A nanobody against a bacterial thioredoxin-dependent peroxiredoxin

The starting design is a 112-residue nanobody that meets its target, a bacterial thioredoxin-dependent peroxiredoxin, with both its CDR loops and its framework. Every structure and outcome here is a computed prediction, with no measured affinity behind it.

Target sequence: MKKIYLLFITLFTVLFQSNAQDVAQTANDINPLLIGQNIPEVLLKTADNKEVSLIDMVKKQPTVIVFYRGGWCPYCNKQLSGLGKISADLVEMGYQILAISPDKPENLQVTFEKHKMTYTLLSDSKMDAARKFGIAFQVDDATLEKYKSYNIDLVDASGNSHNQLPVPSVFFVDKTGEIKFEYVNPDYSVRISDSLLMSAAKSLLEEN

Starting nanobody, numbered sequentially along the chain rather than by an antibody scheme: EVQLVESGGGLVQAGGSLRLSCVASGIKKPPFNMAWYRQPPGNERDWVATIFGDMIFLADSVKGRFTVSRDNAKNTLYLQMNSLEPEDTATYYCWDFSYSIWGQGTLVTVSS

Backbone model:
Amino acid sequence: MKKIYLLFITLFTVLFQSNAQDVAQTANDINPLLIGQNIPEVLLKTADNKEVSLIDMVKKQPTVIVFYRGGWCPYCNKQLSGLGKISADLVEMGYQILAISPDKPENLQVTFEKHKMTYTLLSDSKMDAARKFGIAFQVDDATLEKYKSYNIDLVDASGNSHNQLPVPSVFFVDKTGEIKFEYVNPDYSVRISDSLLMSAAKSLLEEN
Amino acid sequence: EVQLVESGGGLVQAGGSLRLSCVASGIKKPPFNMAWYRQPPGNERDWVATIFGDMIFLADSVKGRFTVSRDNAKNTLYLQMNSLEPEDTATYYCWDFSYSIWGQGTLVTVSS
Repeated sequence: MKKIYLLFITLFTVLFQSNAQDVAQTANDINPLLIGQNIPEVLLKTADNKEVSLIDMVKKQPTVIVFYRGGWCPYCNKQLSGLGKISADLVEMGYQILAISPDKPENLQVTFEKHKMTYTLLSDSKMDAARKFGIAFQVDDATLEKYKSYNIDLVDASGNSHNQLPVPSVFFVDKTGEIKFEYVNPDYSVRISDSLLMSAAKSLLEEN
Repeated sequence: EVQLVESGGGLVQAGGSLRLSCVASGIKKPPFNMAWYRQPPGNERDWVATIFGDMIFLADSVKGRFTVSRDNAKNTLYLQMNSLEPEDTATYYCWDFSYSIWGQGTLVTVSS
């Protein structure tokens, strides 16, 4: 009778926790999704706090997904300004452009409104999309202390206590949700050039 | 309450120079992380320059012609604009990252 209750031993076995993607300890330790993989389902928020499905948006047309750190980031401000200038060309080619950050929905109202709505800002305030894309990392304490000296508060920026950021990345995704091109650089001061982004866009259309 | 007030705009000939100031009132601790934007007549607001901590960023269209600086003792952000071109004609705004606020703007007109 004592060996018949193997249930108590099996109840203490480690449950497989397949419910969350790992958050990397540093930007260099990320494990991004690869070309040929399908994007995950994630729910994101618009600037007016409406929930949207990433897969539902992607199924409508070929998509350029741009992950950035937030409106507080000066490198991101430069990148988004450049993106605003080429976005009409990308839209004319048939792409939609989704710019995703950990900023809470109300923080999307910064200077990027009125870019003629040629690209869409989305909030990933809980880091669900960044984790599932494999680009999320934990910001270390020394960096958080330095951010305080710049008046940056990541908790306030996201409205959440995680202190995580995405590695800045670009993904080209077709209407099936398959990744066709990516640019992922752990150095957040370096962004894909406009010419490289446009070349990728043109090449992917030619591959019919 | 924090307010930003831009000044130093005006009419200038092409090739000339202007220095814009943005004074922050309602005092907060330095360093101020701030940016310059401009809105050309009938067009969207465009980023020009950022000063953030010790870092300075400039739009490609103004590199080599514009510089940005601040005086923390006076709570003032500056934009030095040299070699002005008619395409620089715009209302110039300052933006503060910490308070997420705009100034009222100062008009710069560059004539040929």

From CDR2, F52 lies against the target's P74, Y150 and I152, while F57 covers target P74 and Y75, and M55 also reaches Y75. N33 in CDR1 hydrogen-bonds to the backbone of target Y150. In CDR3, W95 rests on target V110, and F97 on target W72 and N77. From the framework, Y37 hydrogen-bonds to target N77, E44 meets target K116, and W47 lies across target K78 and S81, with the binder's K63 near the like charge of K78. Each mutant is built on, and compared with, the best design so far, the current lead.

1. With P31M/S98Y, predicted affinity shows no real departure from the starting design. In CDR1, P31 only grazes target S149 and N151, and the methionine finds no stable partner. In CDR3, the tyrosine turns a glancing contact with target N151 into proper packing. The extra bulk seems tolerated without buying anything overall, and neither edit is kept.

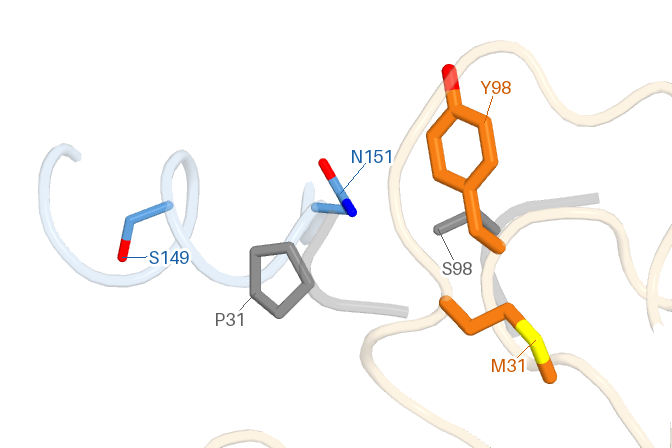
S98Y and P31M near target S149 and N151, with old side chains in gray, new ones in orange and target residues in blue. The close-ups each come from a single predicted structure, whose polar contacts are dashed; a bond that most other predictions lack is treated as absent in the text.

2. Mutant F57R has greatly diminished predicted binding. The phenylalanine covers target P74 and Y75, whereas with arginine the complex cannot be placed reliably, so there are no new contacts to read. A charged group is plausibly a poor cover for these proline and tyrosine rings. The starting design remains the lead.

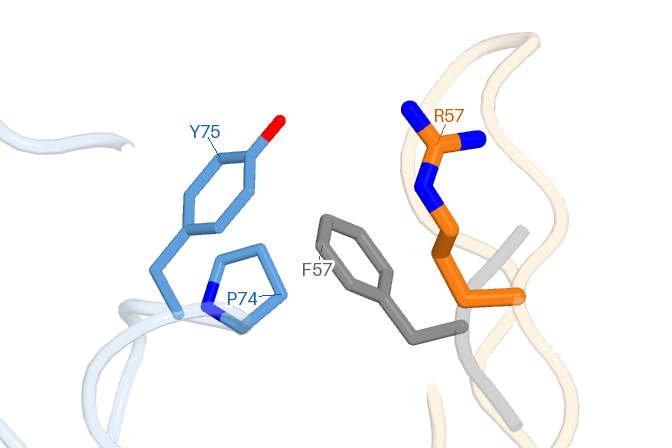
F57R beside target P74 and Y75.

3. In the presence of F57Y, modelled binding appears much weaker. Again no dependable pose emerges to replace the packing against target P74 and Y75. Tyrosine adds only a hydroxyl, which suggests that this spot has little room for extra length or polarity. The edit is dropped.

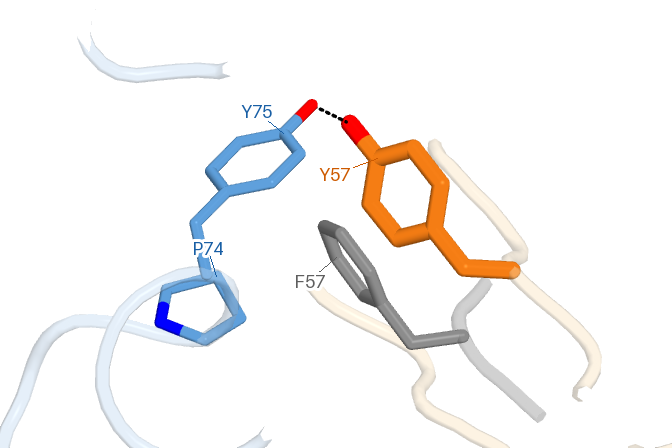
F57Y beside target P74 and Y75.

4. Variant F52Y behaves in the model as a severely compromised binder. The new CDR2 ring keeps target P74 and I152, adds packing and a backbone hydrogen bond at target W72, and leaves target Y150. Elsewhere the binder's F32 gains target N151 and its F97 gains target G71, but its M55 comes off target Y75. The losses at Y150 and Y75 may outweigh the gains, though the contacts hardly explain so large a fall. The lead is unchanged.

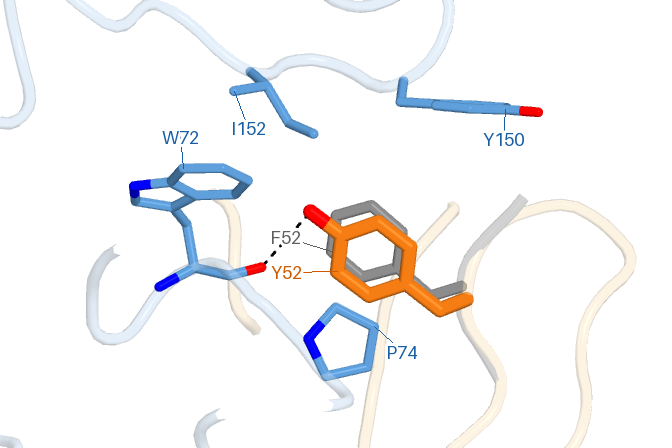
F52Y among target W72, P74, Y150 and I152.

5. For F32V/F52M/F57L/L58Y, predicted affinity improves over the current lead. V32 settles against target Y150 and N151, where the phenylalanine had no lasting contact. M52 keeps target P74, Y150 and I152 and adds W72, perhaps because a flexible chain follows this surface better than a ring. L57 still covers target P74 and Y75, and Y58 just brushes target K78. Around the edits, the binder's N33 moves its hydrogen bond from the backbone of target Y150 to that of W72, and the backbone of binder P30 bonds to target N151. Binder W47 takes up target N77 as F97 lets it go. No single edit can be credited, and all four go forward as the new lead.

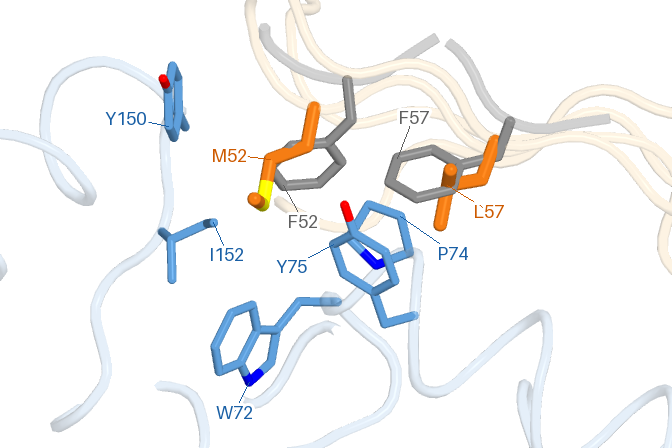
F52M and F57L with target W72, P74, Y75, Y150 and I152.

6. Mutant M52I/G53N shows diminished predicted binding. Isoleucine holds target P74, Y150 and I152 but misses W72, and the binder's N33 loses its bond to the W72 backbone. N53 does lean on target Y150, which the glycine scarcely reached. Losing hold of W72 is a plausible cause, although either edit could be responsible, and neither is kept.

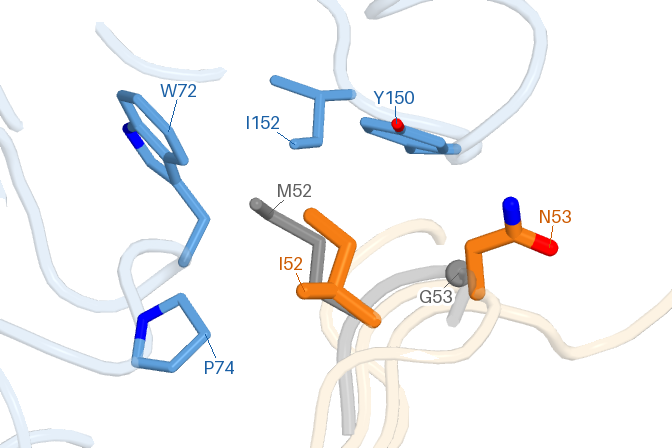
M52I and G53N with target W72, P74, Y150 and I152.

7. In the presence of L57F/F97M, modelled binding appears diminished. The restored F57 covers target P74 and Y75 as the leucine does, while M97 keeps target W72 but gives up G71. The nanobody reseats, pulling its M52 off target W72 and its M55 off target P74 and Y75. That thinner CDR2 packing may be the cost, but it cannot be pinned on one edit. The lead stands.

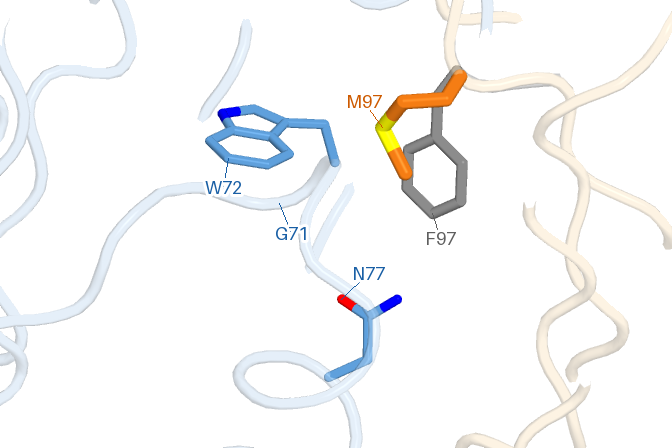
F97M near target G71, W72 and N77.

8. Variant N33Y is predicted to be an improved binder. Like the asparagine, the tyrosine hydrogen-bonds to the backbone of target W72 and touches target I152, but its ring also lies against W72 and P74. The nanobody tilts into a new position, where its D46 forms a salt bridge with target K85, its F97 reaches target I152 and its S98 hydrogen-bonds to target N151. In exchange, binder P30 and V32 release target N151, and binder W47 leaves target N77. Keeping the polar anchor while covering more nonpolar surface is the likely advantage, and this single edit makes the new lead.

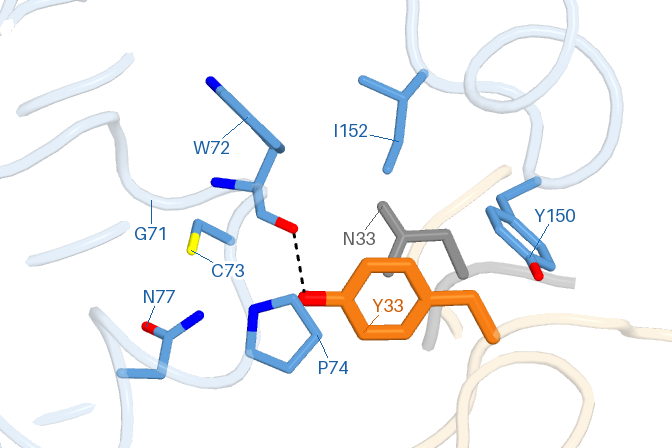
N33Y with target W72, P74, I152 and their neighbours.

9. For Y33A/S98A, predicted affinity declines sharply from the current lead. A33 loses the bond to target W72 and the ring's packing, leaving a faint touch on target Y150. A98 still meets target N151 but has no hydroxyl to bond with it. As the nanobody moves, its K29 and P30 engage target N151 and its W47 returns to target N77, while the salt bridge to target K85 and binder F97's contact with target I152 disappear. Stripping both polar anchors along with the ring probably explains the fall, and the pair is discarded.

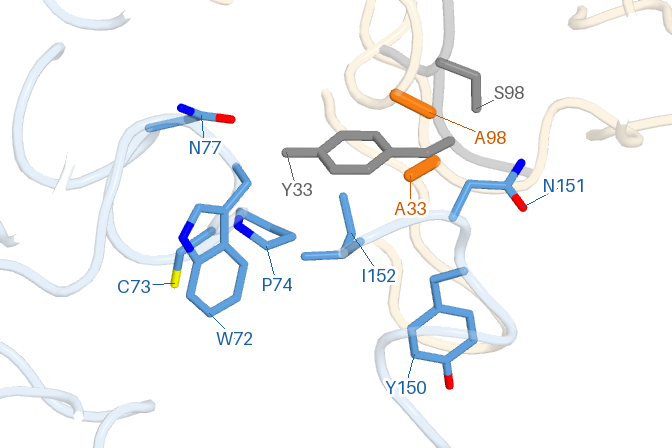
Y33A and S98A with target W72, P74, N151, I152 and nearby residues.

10. Mutant M55R/Y58L has strongly diminished predicted binding. R55 hydrogen-bonds to target Y75 and Y188 and still lies on Y75, but it gives up target P74 and brings its positive charge near target K146. L58 skims target K78 much as the tyrosine does. The binder's F97 also trades target W72 and I152 for N77, and its W95 picks up target V110. The new hydrogen bonds apparently do not repay the lost packing and likely repulsion, though the arginine is not tested alone. Neither edit is kept.

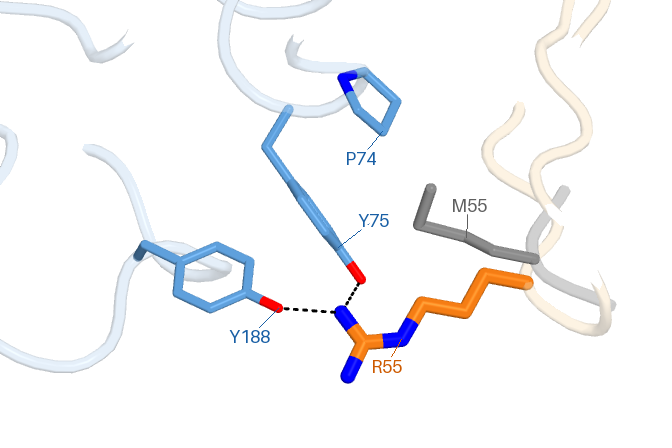
M55R with target P74, Y75 and Y188.

11. In the presence of F97T, modelled binding appears weaker. The phenylalanine spans target W72 and I152, whereas the threonine holds nothing consistently, and the binder's W95 gaining target V110 does not make up for it. This short, branched side chain probably leaves the patch uncovered, so F97 stays in the lead.

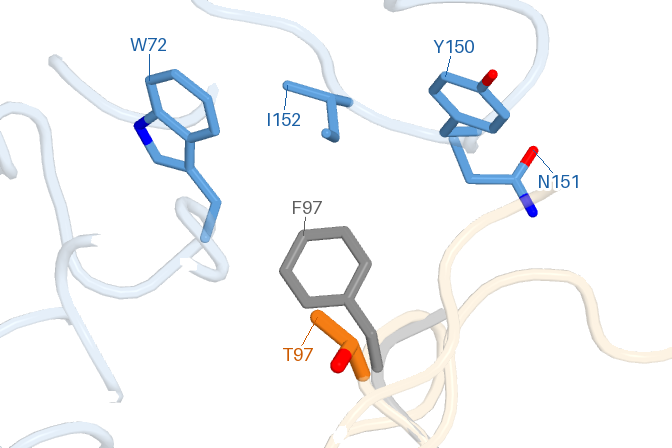
F97T near target W72, Y150, N151 and I152.

12. Variant Y33Q/F97N behaves in the model much like the current lead. Q33 preserves the hydrogen bond to the target's W72 backbone and the contact with P74, but loses the packing against W72 and I152. N97 only skirts target G71, W72 and K114, and binder W95 again finds target V110. The contacts do not explain why removing both rings costs so little, although the surviving backbone bond may help. The lead does not change.

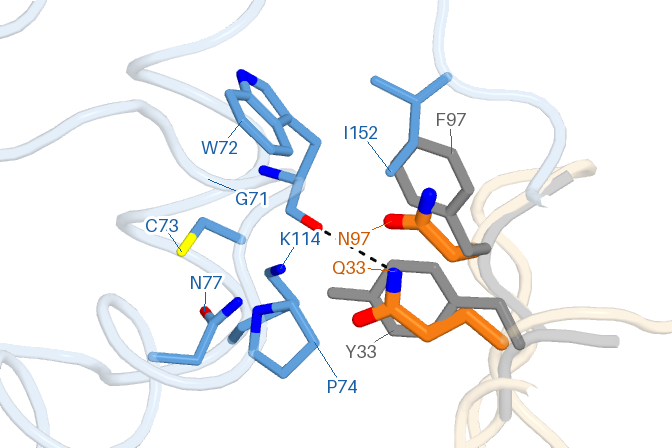
Y33Q and F97N with target G71, W72, P74, K114, I152 and their neighbours.

13. For M55L/F97H, predicted affinity improves over the current lead. L55 covers target P74 and Y75 just as the methionine does. H97 stays against target W72 and exchanges the contact with target I152 for a hydrogen bond to the backbone of target N151. A small polar ring seems well suited to a spot offering both a tryptophan and exposed backbone, but the leucine may contribute too. Both edits enter the new lead.

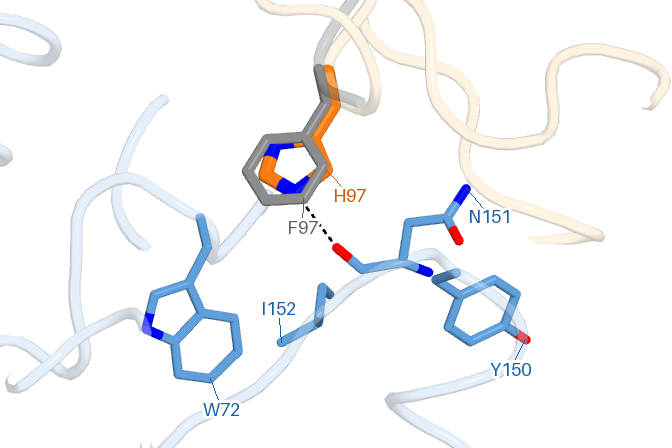
F97H with target W72, Y150, N151 and I152.

14. Mutant L57V shows diminished predicted binding. The shorter valine keeps target Y75 but touches K78 in place of P74, and the binder's Y33 loses P74 as well. Binder W47 gains target H115 and binder D60 forms a salt bridge with target K78, evidently without compensating. Being nonpolar seems insufficient here unless the side chain also reaches the proline, and L57 is retained.

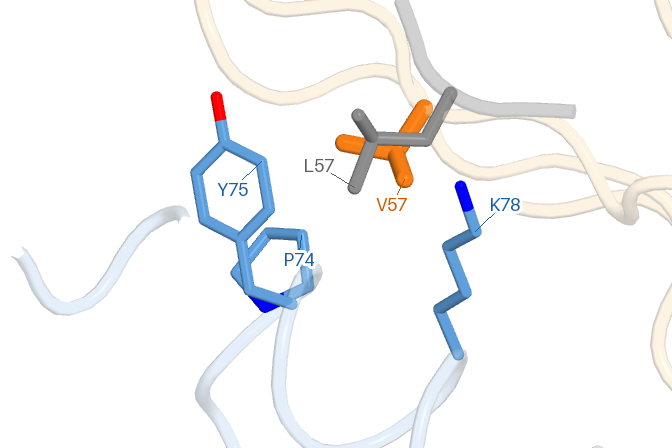
L57V with target P74, Y75 and K78.

15. In the presence of Y58Q/W95Y/H97M/S98E, modelled binding appears greatly diminished. Q58 remains marginal at target K78, Y95 takes over the tryptophan's contact with target K114, and E98 bonds to and lies against target N151 as the serine does. The clearest change is M97, which abandons target W72 and the N151 backbone for K114. The binder's Y33 also loses target I152, and its T50 loses target P74. Position 97 is the natural suspect, but the four edits cannot be separated, and none is kept.

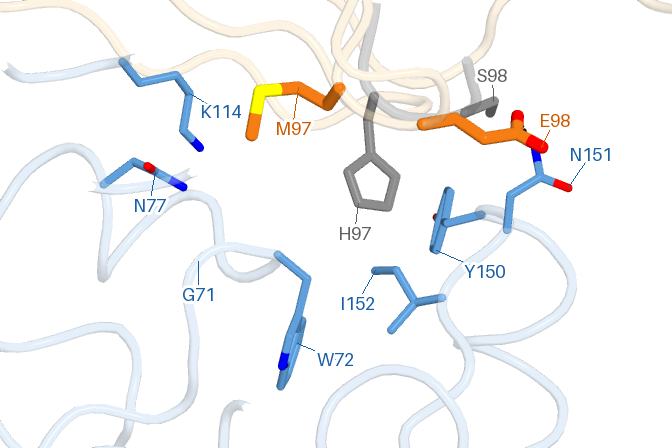
H97M and S98E with target W72, K114, N151, I152 and surrounding residues.

16. Variant Y58E is predicted to bind about as well as the current lead. Like the tyrosine, the glutamate sits at the fringe of target K78 and makes no salt bridge despite its opposite charge. The binder's T50 slips off target P74 at no evident cost. Position 58 looks peripheral, and the lead keeps its tyrosine.

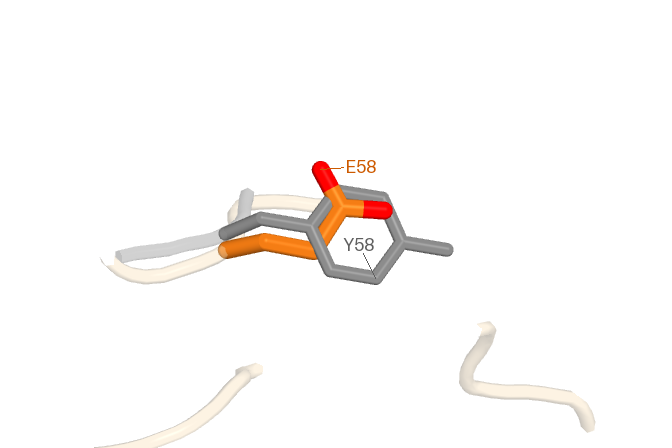
Y58E, with no target residue close enough to be drawn.

17. For V32G/Y33N/D54E/L57D, predicted affinity falls far below the current lead. G32 loses the valine's firm contact with target Y150, and E54, replacing an aspartate with no regular partner, only grazes it. N33 keeps the backbone bond and the contacts with target W72 and I152, but not P74. D57 leaves target P74 and Y75 for a salt bridge with K78. The nanobody rearranges: its H97 switches its bond from the backbone of target N151 to that of W72, its S98 bonds to the N151 backbone, its W95 gains target V110, and its D46 parts from target K85. Uncovering the nonpolar patch is the likeliest cause, consistent with the other edits at 57, though no edit is isolated here. All four are dropped.

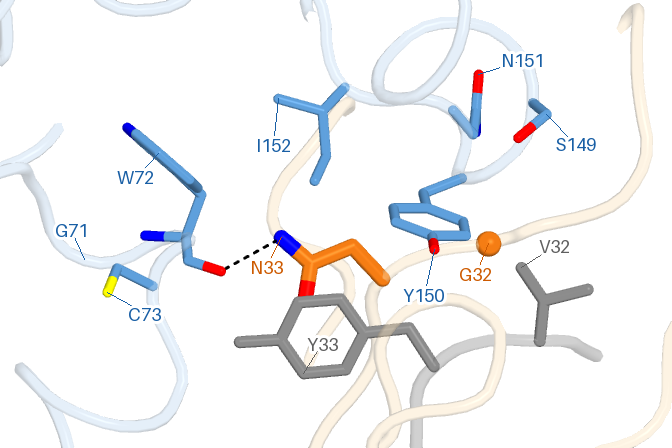
Y33N and V32G with target W72, Y150, N151, I152 and adjacent residues.

The best design overall is mutant 13, which carries F32V/N33Y/F52M/M55L/F57L/L58Y/F97H. It is predicted to bind far better than the starting nanobody, with a confidently modelled interface.

Final sequence: EVQLVESGGGLVQAGGSLRLSCVASGIKKPPVYMAWYRQPPGNERDWVATIMGDLILYADSVKGRFTVSRDNAKNTLYLQMNSLEPEDTATYYCWDHSYSIWGQGTLVTVSS

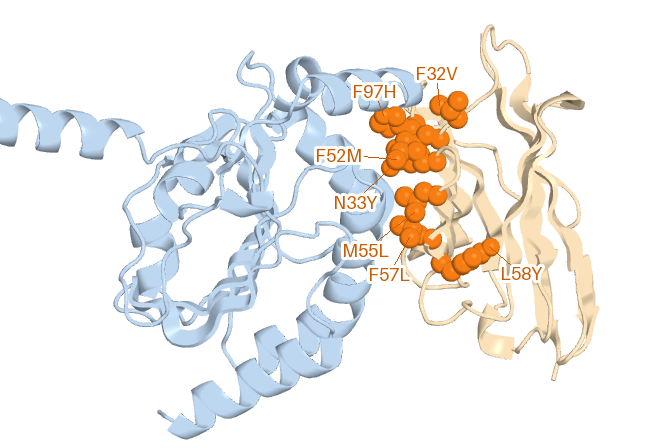
The whole final complex, with the target in pale blue, the binder in pale orange and the side chains that differ from the start as orange spheres.

The predictions favor a binder that covers the target's W72, P74, Y75, Y150 and I152 with well-fitted, mostly nonpolar side chains. In the best design these are valine at 32, methionine at 52, and leucines at 55 and 57, the last long enough to span target P74 and Y75. They also favor hydrogen bonds to the neighbouring target backbone. Binder position 33 should reach the backbone of W72, with tyrosine the best-supported choice. At 97, histidine both lies on target W72 and bonds to the backbone of N151, while binder S98 adds its own bond to N151.

Around this core, the binder's Y37, W95 and W102 surround target K114, its W47 lies over target K78 and S81, and its D46 pairs with target K85, although the worth of these contacts is not tested singly. Binder position 58 appears permissive, and 31 may be too. The predictions disfavor arginine, tyrosine or valine at 57, tyrosine at 52 and threonine at 97. Less certainly, because they come with other edits, they also disfavor alanine at 33, arginine at 55, aspartate at 57 and methionine at 97. In these models, a new salt bridge or hydrogen bond does not pay when it comes with poorer coverage of target P74 and Y75.